The target is a Rap1a/Tai family immunity protein from Gammaproteobacteria: MNYIITVLILTVSISVQAKDGNDLLADCQKVVDGKNGVLLSEDGKLRAASCISYLSGFGGADAISPLTHKGKRMFCIPKSVSLKDAAEKTVTWMLNNREKLSYPRHQVLAMANIVNFPCNV

The starting design is a 64-residue minibinder: DDEEEERLRRFLRVGKRIADRVLNNDDDVPYNGDADGDDGRSLWRAISFFAALEDDAFSALKSR

The predicted pose of the binder on its target:
């Protein structure tokens, strides 16, 4: 077995790290800025698109969860909540919970959604 | 090369389109659920394309 090739493959895989909560905050702050009327630079629009894309994936998974998991949901997003409003609520939660932002962004967003969109309200 | 440059241009254009659609329109895009109609399917396709290329495209932008 070629040990050098195996080590290089593992090293490359490790170096491609997922974004964390700090990255999510930076991206979603651009959505909040745009919502508040700030003209976004080209880089700002790309960061905003990153936030929007990630939130949309969570929203899509939540929408189909009753079909796949028979009723146990971690959070309950009302249909009246927009992506813009969700990004703002998520940023607000993250700014009040900075100690959690070193966790992967999927864990940070799940925690924010649980607090912001509880199921038994 | 020419293929990578073209892919990067598409990524930038799609990213701007996503941001503009969500931020600049009177119609809100809902957080929970698929948007209805051809416009919603078009937005979801753009989001899927952007998400699939995000890491590679940002790495390419850093090298410029």
């Amino acid at each position: 077995m070629n040990y050098i090739i195996t080590v290089l493959i593992l090293t490359v895989s490790i170096s491609v790290q997922a974004k964390d909560g700090n990255d999510l905050l930076a991206d979603c702050q651009k959505v909040v800025d745009g919502k508040n009327g700030v003209l976004l630079s080209e880089d700002g629009k790309l960061r905003a698109a990153s936030c929007i894309s990630y939130l949309s994936g969570f929203g899509g998974a939540d929408a189909i969860s009753p079909l796949t998991h028979k009723g146990k949901r971690m959070f309950c997003i009302p249909k009246s909540v927009s992506l813009k409003d969700a990004a703002e609520k998520t940023v607000t939660w993250m700014l009040n919970n900075r100690e959690k932002l070193s966790y992967p962004r999927h864990q940070v967003l799940a925690m924010a959604n649980i607090v912001n969109f509880p199921c038994n309200v | 090369d020419d293929e990578e440059e073209e892919r990067l241009r598409r990524f930038l254009r799609v990213g701007k389109r996503i941001a503009d659609r969500v931020l600049n329109n009177d119609d809100d895009v809902p957080y929970n659920g698929d948007a209805d109609g051809d416009d919603g399917r078009s937005l979801w396709r753009a989001i899927s394309f952007f998400a699939a290329l995000e890491d590679d495209a940002f790495s390419a932008l850093k090298s410029r």

The binder's two helices lie against a largely helical face that includes target E42, K45, L46, A49, I52 and S56. The loop between them runs along target V81 to K84. All structures and effects described here are model predictions, untested by experiment. Mutations are always in the binder, and each design is compared with its parent, the best design so far.

Is D20W/P30S/Y31M/F50Y worth synthesizing for tighter binding?

No, it is predicted to bind far worse, and it cannot be placed reliably on the target. D20W removes a salt bridge to target K45. In the loop, Y31M gives up a ring that nestles among target L55, I77 and L83 and hydrogen-bonds to target N113. Either loss could matter, as could the other two mutations.

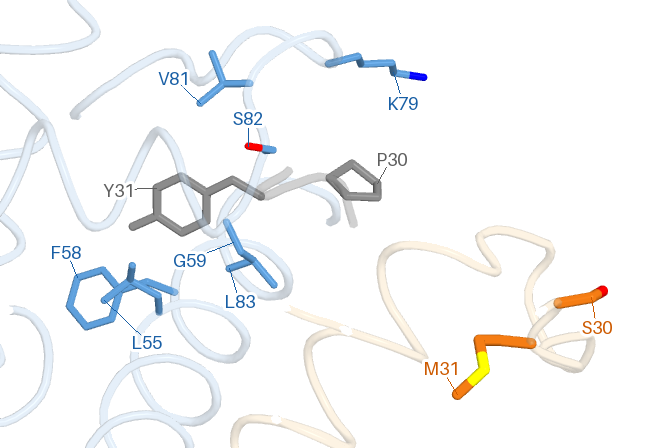
Y31M and P30S overlaid on the parent's pose near target L55, V81 and L83, with old side chains gray, new ones orange and target residues blue. Dashes in these pictures mark polar contacts in a single prediction; the text goes by what most predictions agree on, which may be fewer bonds.

Is I18R/D20N/L23A worse at binding than the parent?

Yes, it is predicted to be much worse, with no dependable binding position. In the parent's first helix, I18 rests against target A49 and I52, while L23 reaches target V31, G34 and K84. Adding charge to one and shortening the other plausibly spoils nonpolar packing, while D20N gives up the salt bridge.

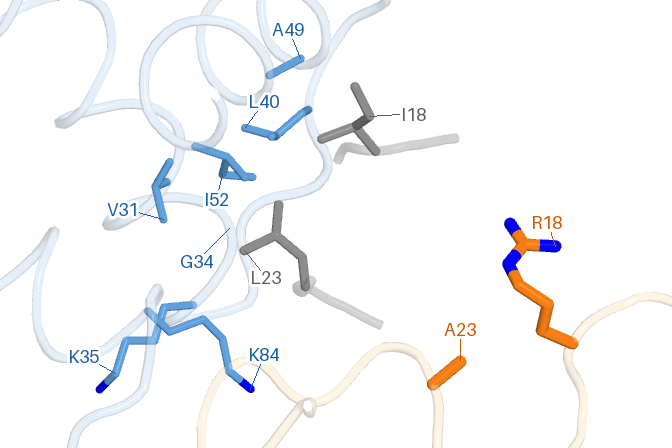
L23A and I18R overlaid on the parent's pose near target V31, A49, I52 and K84.

Is L12N/F50I/E54Y likely to strengthen binding?

No, it is expected to weaken it greatly, and its placement is uncertain. L12 and F50 both cover target L46, a job that may suit polar asparagine and smaller isoleucine less well. On the second helix, E54Y also removes the charge that pairs with target K19.

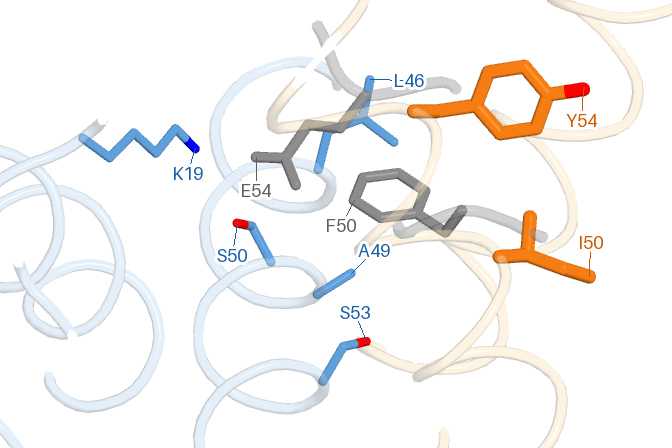
F50I and E54Y near target K19, L46 and S50.

Is A19G/Y31F/F50N/E54L a stronger binder than the parent, or a weaker one?

A far weaker one, by prediction. Its contacts are unresolved, but the mutations strip away a methyl against target K45, a hydroxyl bonded to target N113, a ring over target A49 and a charge paired with target K19. Their effects cannot be separated.

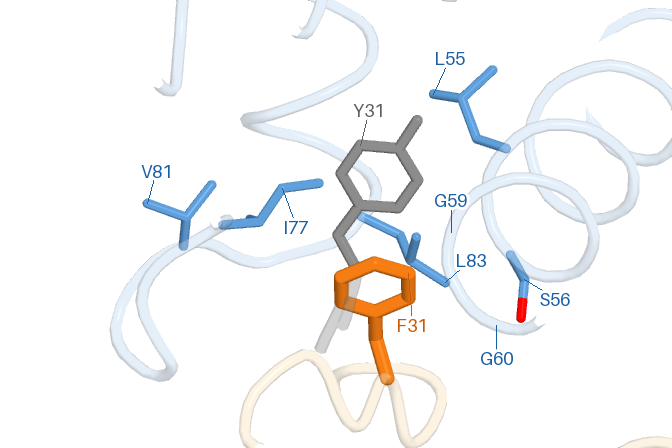
Y31F among target L55, G59, I77 and L83.

If we make L12R/K16L/V29P/I47L, do we lose affinity?

Yes, predicted affinity falls. R12 takes over from K16 in pairing with target E42, and P29 keeps the backbone hydrogen bond to target L83. However, L47 only grazes target S53 and S56, D28 loses its salt bridge to target K84, and F50 leaves target L46. Those losses may explain the decline.

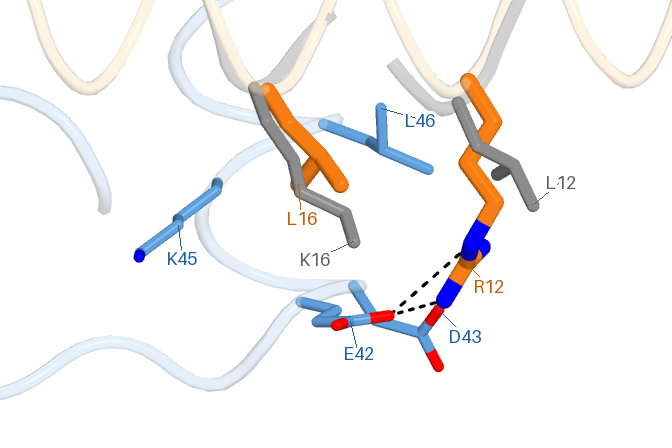
K16L and L12R near target E42, K45 and L46.

How does K16R/D20E/L23S/D28E compare with the parent?

It is predicted to underperform by a wide margin, and no clear arrangement emerges. Three mutations preserve charge but alter the reach of side chains paired with target E42, K45 and K84. L23S trades a nonpolar contact for a small polar group. Preserving charges does not appear sufficient here.

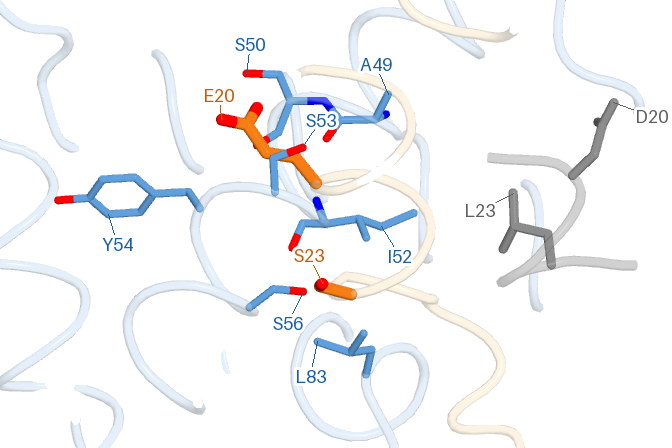
L23S and D20E overlaid on the parent's pose, with target A49, I52 and L83.

Would D20A/N32F/G33T be worth making for tighter binding?

No, binding is expected to be far worse, with no trustworthy placement. Besides losing the charge facing target K45, it puts a bulky ring where N32 meets target I77. G33 has no steady target contact, but replacing glycine may restrict the loop's shape.

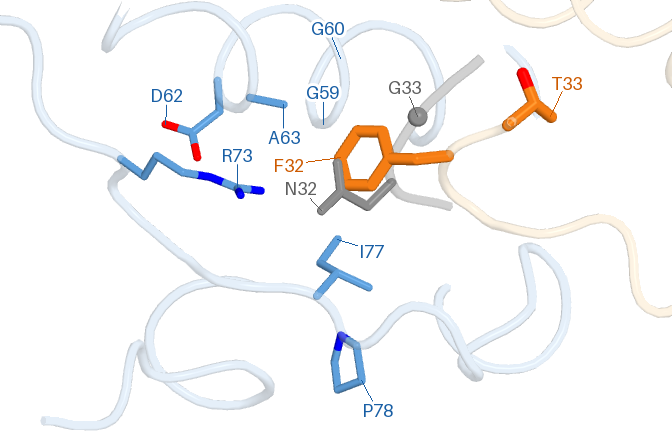
N32F and G33T near target A63, R73 and I77.

Is F11M/D20T/N32D/E54Q predicted to bind worse than the parent?

Yes, far worse in the model, which cannot settle on a complex. The acids paired with target K45 and K19 become neutral, while a new acid appears beside nonpolar target I77, plausibly a poor exchange. F11M alters a residue that only brushes target L46.

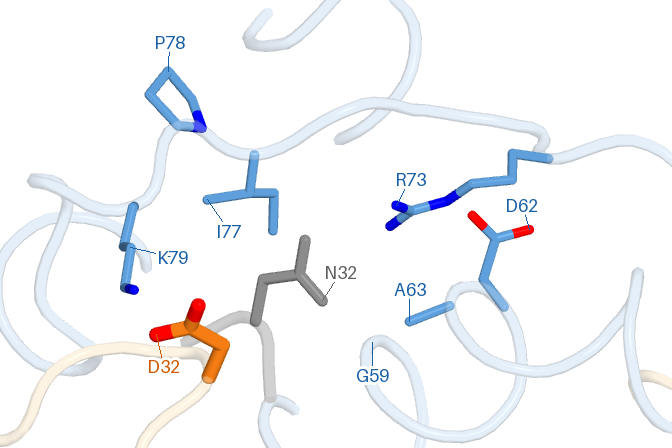
N32D near target D62, R73 and I77.

Should we expect I18S/A19W/N25W/F58I to strengthen binding?

No, modelled binding weakens sharply. The side chains meeting target I52 and L46 shrink at positions 18 and 58, while tryptophans arrive near target K45 and K84. Gaps and crowding are both possible, though the structure is too uncertain to show either.

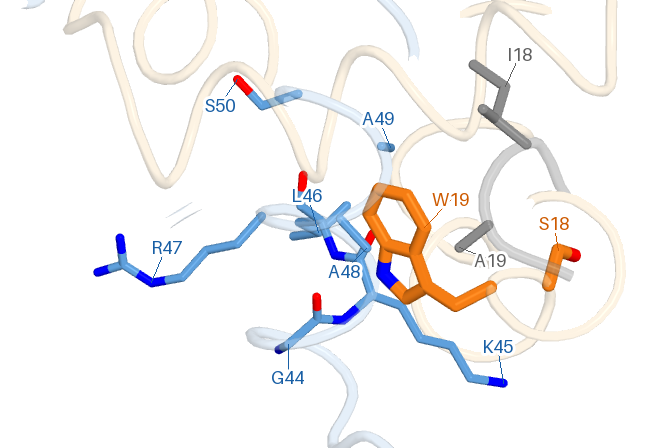
A19W and I18S overlaid on the parent's pose near target K45, A48 and A49.

Which better describes L23D/P30F/Y31F, stronger or weaker than the parent?

Much weaker is the prediction, and its position on the target is unclear. L23D puts a charge where leucine meets target V31 and G34. The loop loses both proline's rigidity and the hydroxyl that reaches target N113, so several causes are plausible.

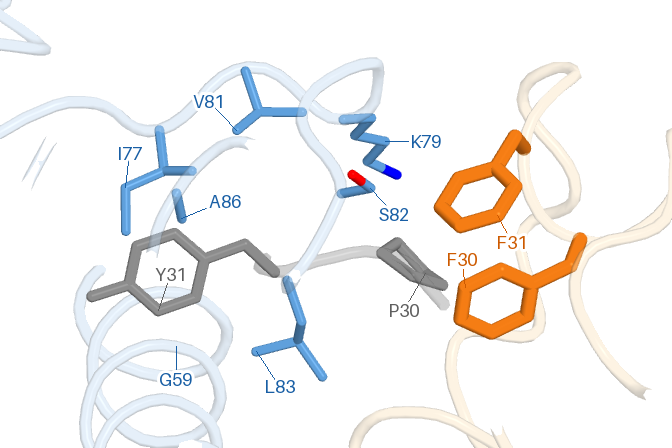
Y31F and P30F overlaid on the parent's pose near target I77, V81 and L83.

Does A19V/Y31F/N32M cost affinity?

Yes, computed affinity falls steeply, leaving no reliable contacts to inspect. Valine adds bulk beside target K45, phenylalanine cannot make the hydrogen bond to target N113, and methionine lengthens the side chain beside target I77. No single mutation can be blamed.

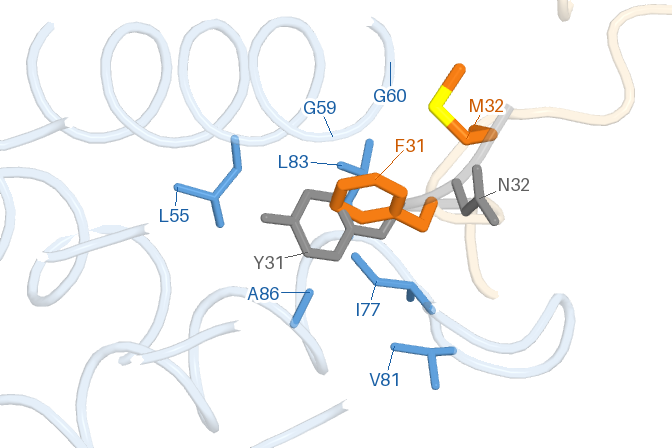
Y31F and N32M near target L55, G59 and I77.

How does L12R/N32T/F49Q fare against the parent?

It is expected to outperform it, and it becomes the new parent. Position 12 exchanges contact with target L46 for a salt bridge to target E42, which K16 relinquishes. T32 stays against target I77, and position 49 has no steady target contact before or after. Arginine may suit this acidic spot, but the contacts do not clearly explain the gain.

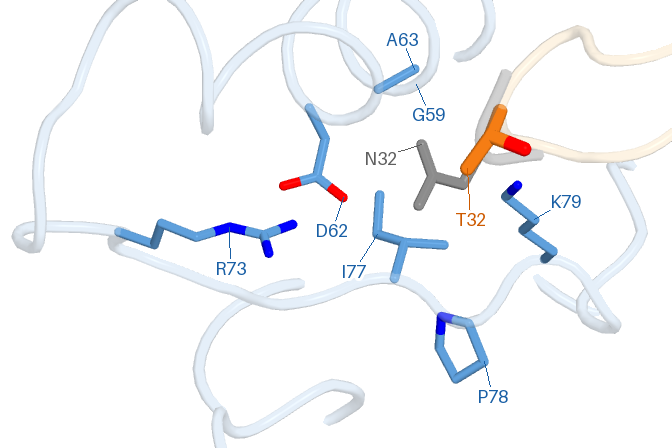
N32T near target G59, A63 and I77.

Is R12Y/K16L/Y31A/I47F worth synthesizing for better affinity?

No, it is predicted to bind worse. A31 retains the backbone hydrogen bond to target V81 but no longer reaches target L55, G59, I77, A86, N113 or F117. The salt bridge to target E42 also disappears. New contacts from Y12 to target L46 and from F47 to target I52 and L83 apparently fail to compensate.

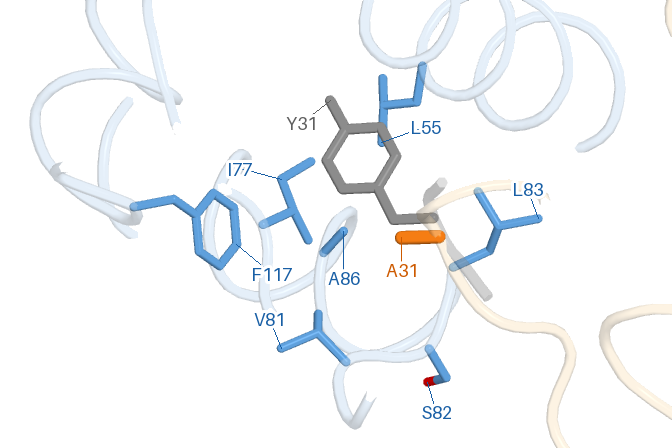
Y31A among target L55, I77, V81 and F117.

Is A19V/D26E/S42R/I47V a worse binder than the parent?

No, it is predicted to be better, and all four mutations carry forward. V19 extends beyond target K45 to target A48 and A49, and V47 gains a hydrogen bond involving the backbone with target S53. E26 and R42 make no steady target contact. Compact valines may fit well against these small target residues, even though D20 loses its salt bridge.

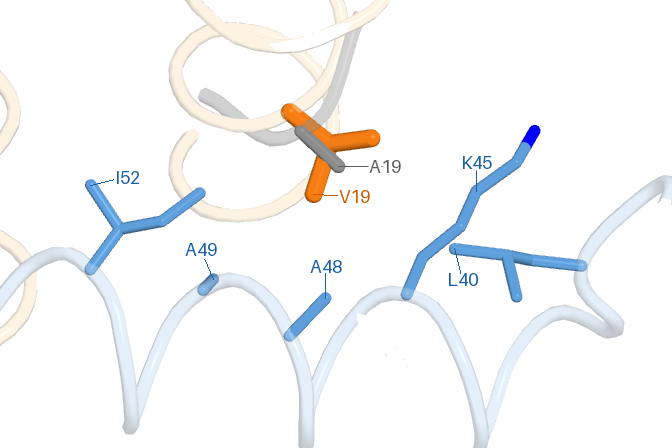
A19V beside target K45, A48 and A49.

Is F11Y/V22L/F50Y likely to tighten binding?

No, it is expected to weaken it greatly. Both tyrosines lose the close contact their phenylalanines make with target L46, and L22 loses target L83. I18 also separates from target A49 and I52. The added hydroxyls and bulk may unsettle nonpolar packing, despite salt bridges gained to target K45 and K79.

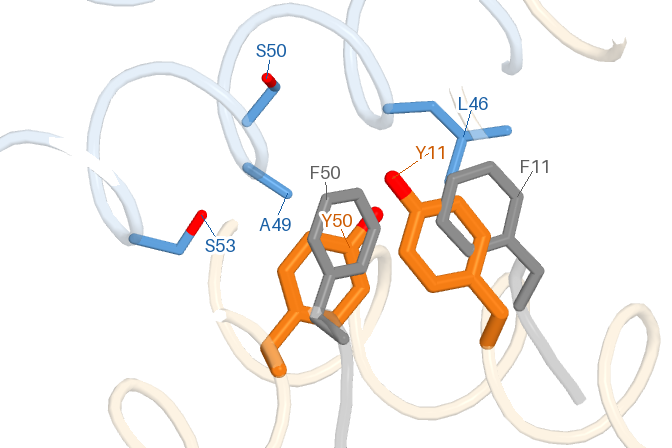
F50Y and F11Y near target L46, A49 and S53.

If we make G15A/L43F/W44L, does affinity suffer?

No, modelled affinity rises, and this becomes the parent. A15 sets a methyl against target L46 and may steady the first helix. F43 reaches target I52 and L83, where leucine makes no steady contact, while position 44 only skims target S56 either way. Fuller nonpolar packing plausibly explains the combined gain.

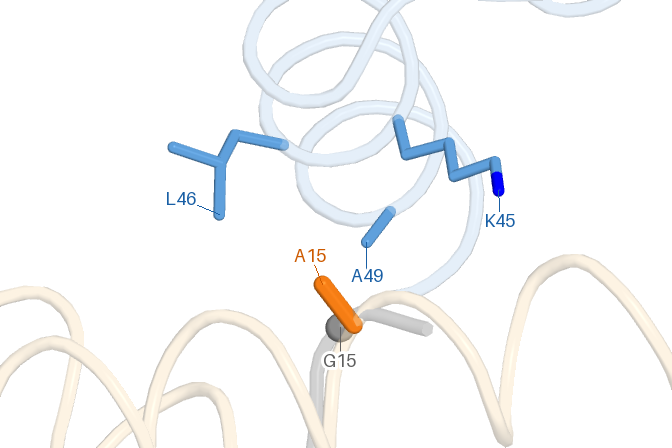
G15A beside target K45, L46 and A49.

How does A15G/D28S/F43Y/E54L measure up to the parent?

It is predicted to fall far short, and it cannot be positioned with confidence. It removes the methyl against target L46 and the acids paired with target K84 and K19, and adds a hydroxyl to the ring beside target I52 and L83. Any of these could contribute.

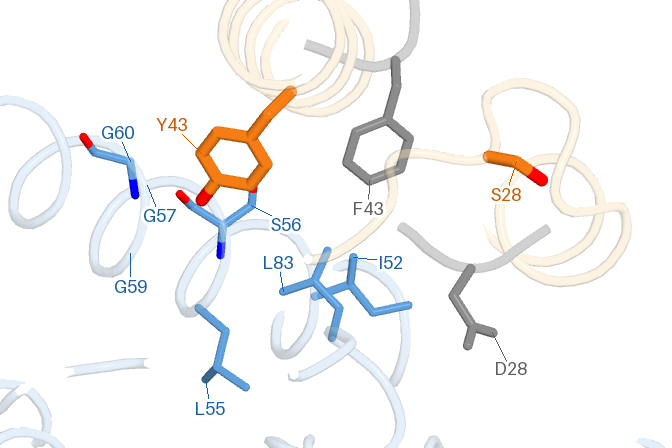
F43Y and D28S overlaid on the parent's pose, with target I52, S56 and L83.

Which design is best overall?

It is L12R/G15A/A19V/D26E/N32T/S42R/L43F/W44L/I47V/F49Q, predicted to bind far better than the start: DDEEEERLRRFRRVAKRIVDRVLNNEDDVPYTGDADGDDGRRFLRAVSQFAALEDDAFSALKSR

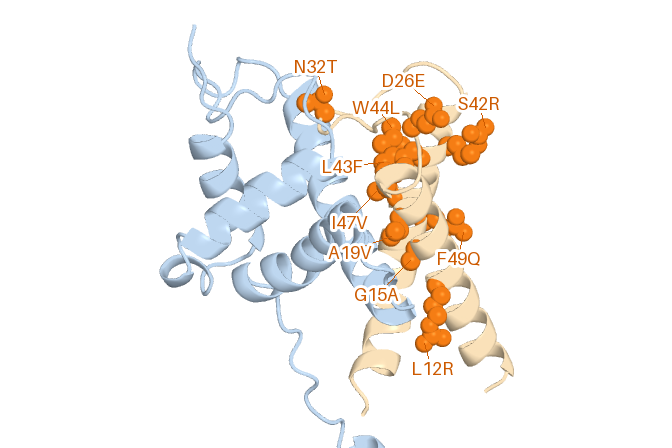
The final complex, with the target pale blue, the binder pale orange and side chains that differ from the start as orange spheres.

What does this target want from a binder?

The predictions favor closely fitted nonpolar side chains: F11 and A15 against target L46, I18, V19 and F50 around target A49, V22 and F43 against target I52 and L83, L23 beside target G34, and V47 beside target S53. In the loop, they favor backbone hydrogen bonds from V29 and Y31 to target L83 and V81, with the tyrosine filling its pocket and bonding to target N113. Around this core, R12, D28 and E54 supply opposite charges to target E42, K84 and K19.

They disfavor designs that put polar residues at 18 or 23, add hydroxyls to the rings at 11, 43 or 50, replace Y31 or neutralize E54. Because every design changes several residues together, these preferences are inferences from combinations.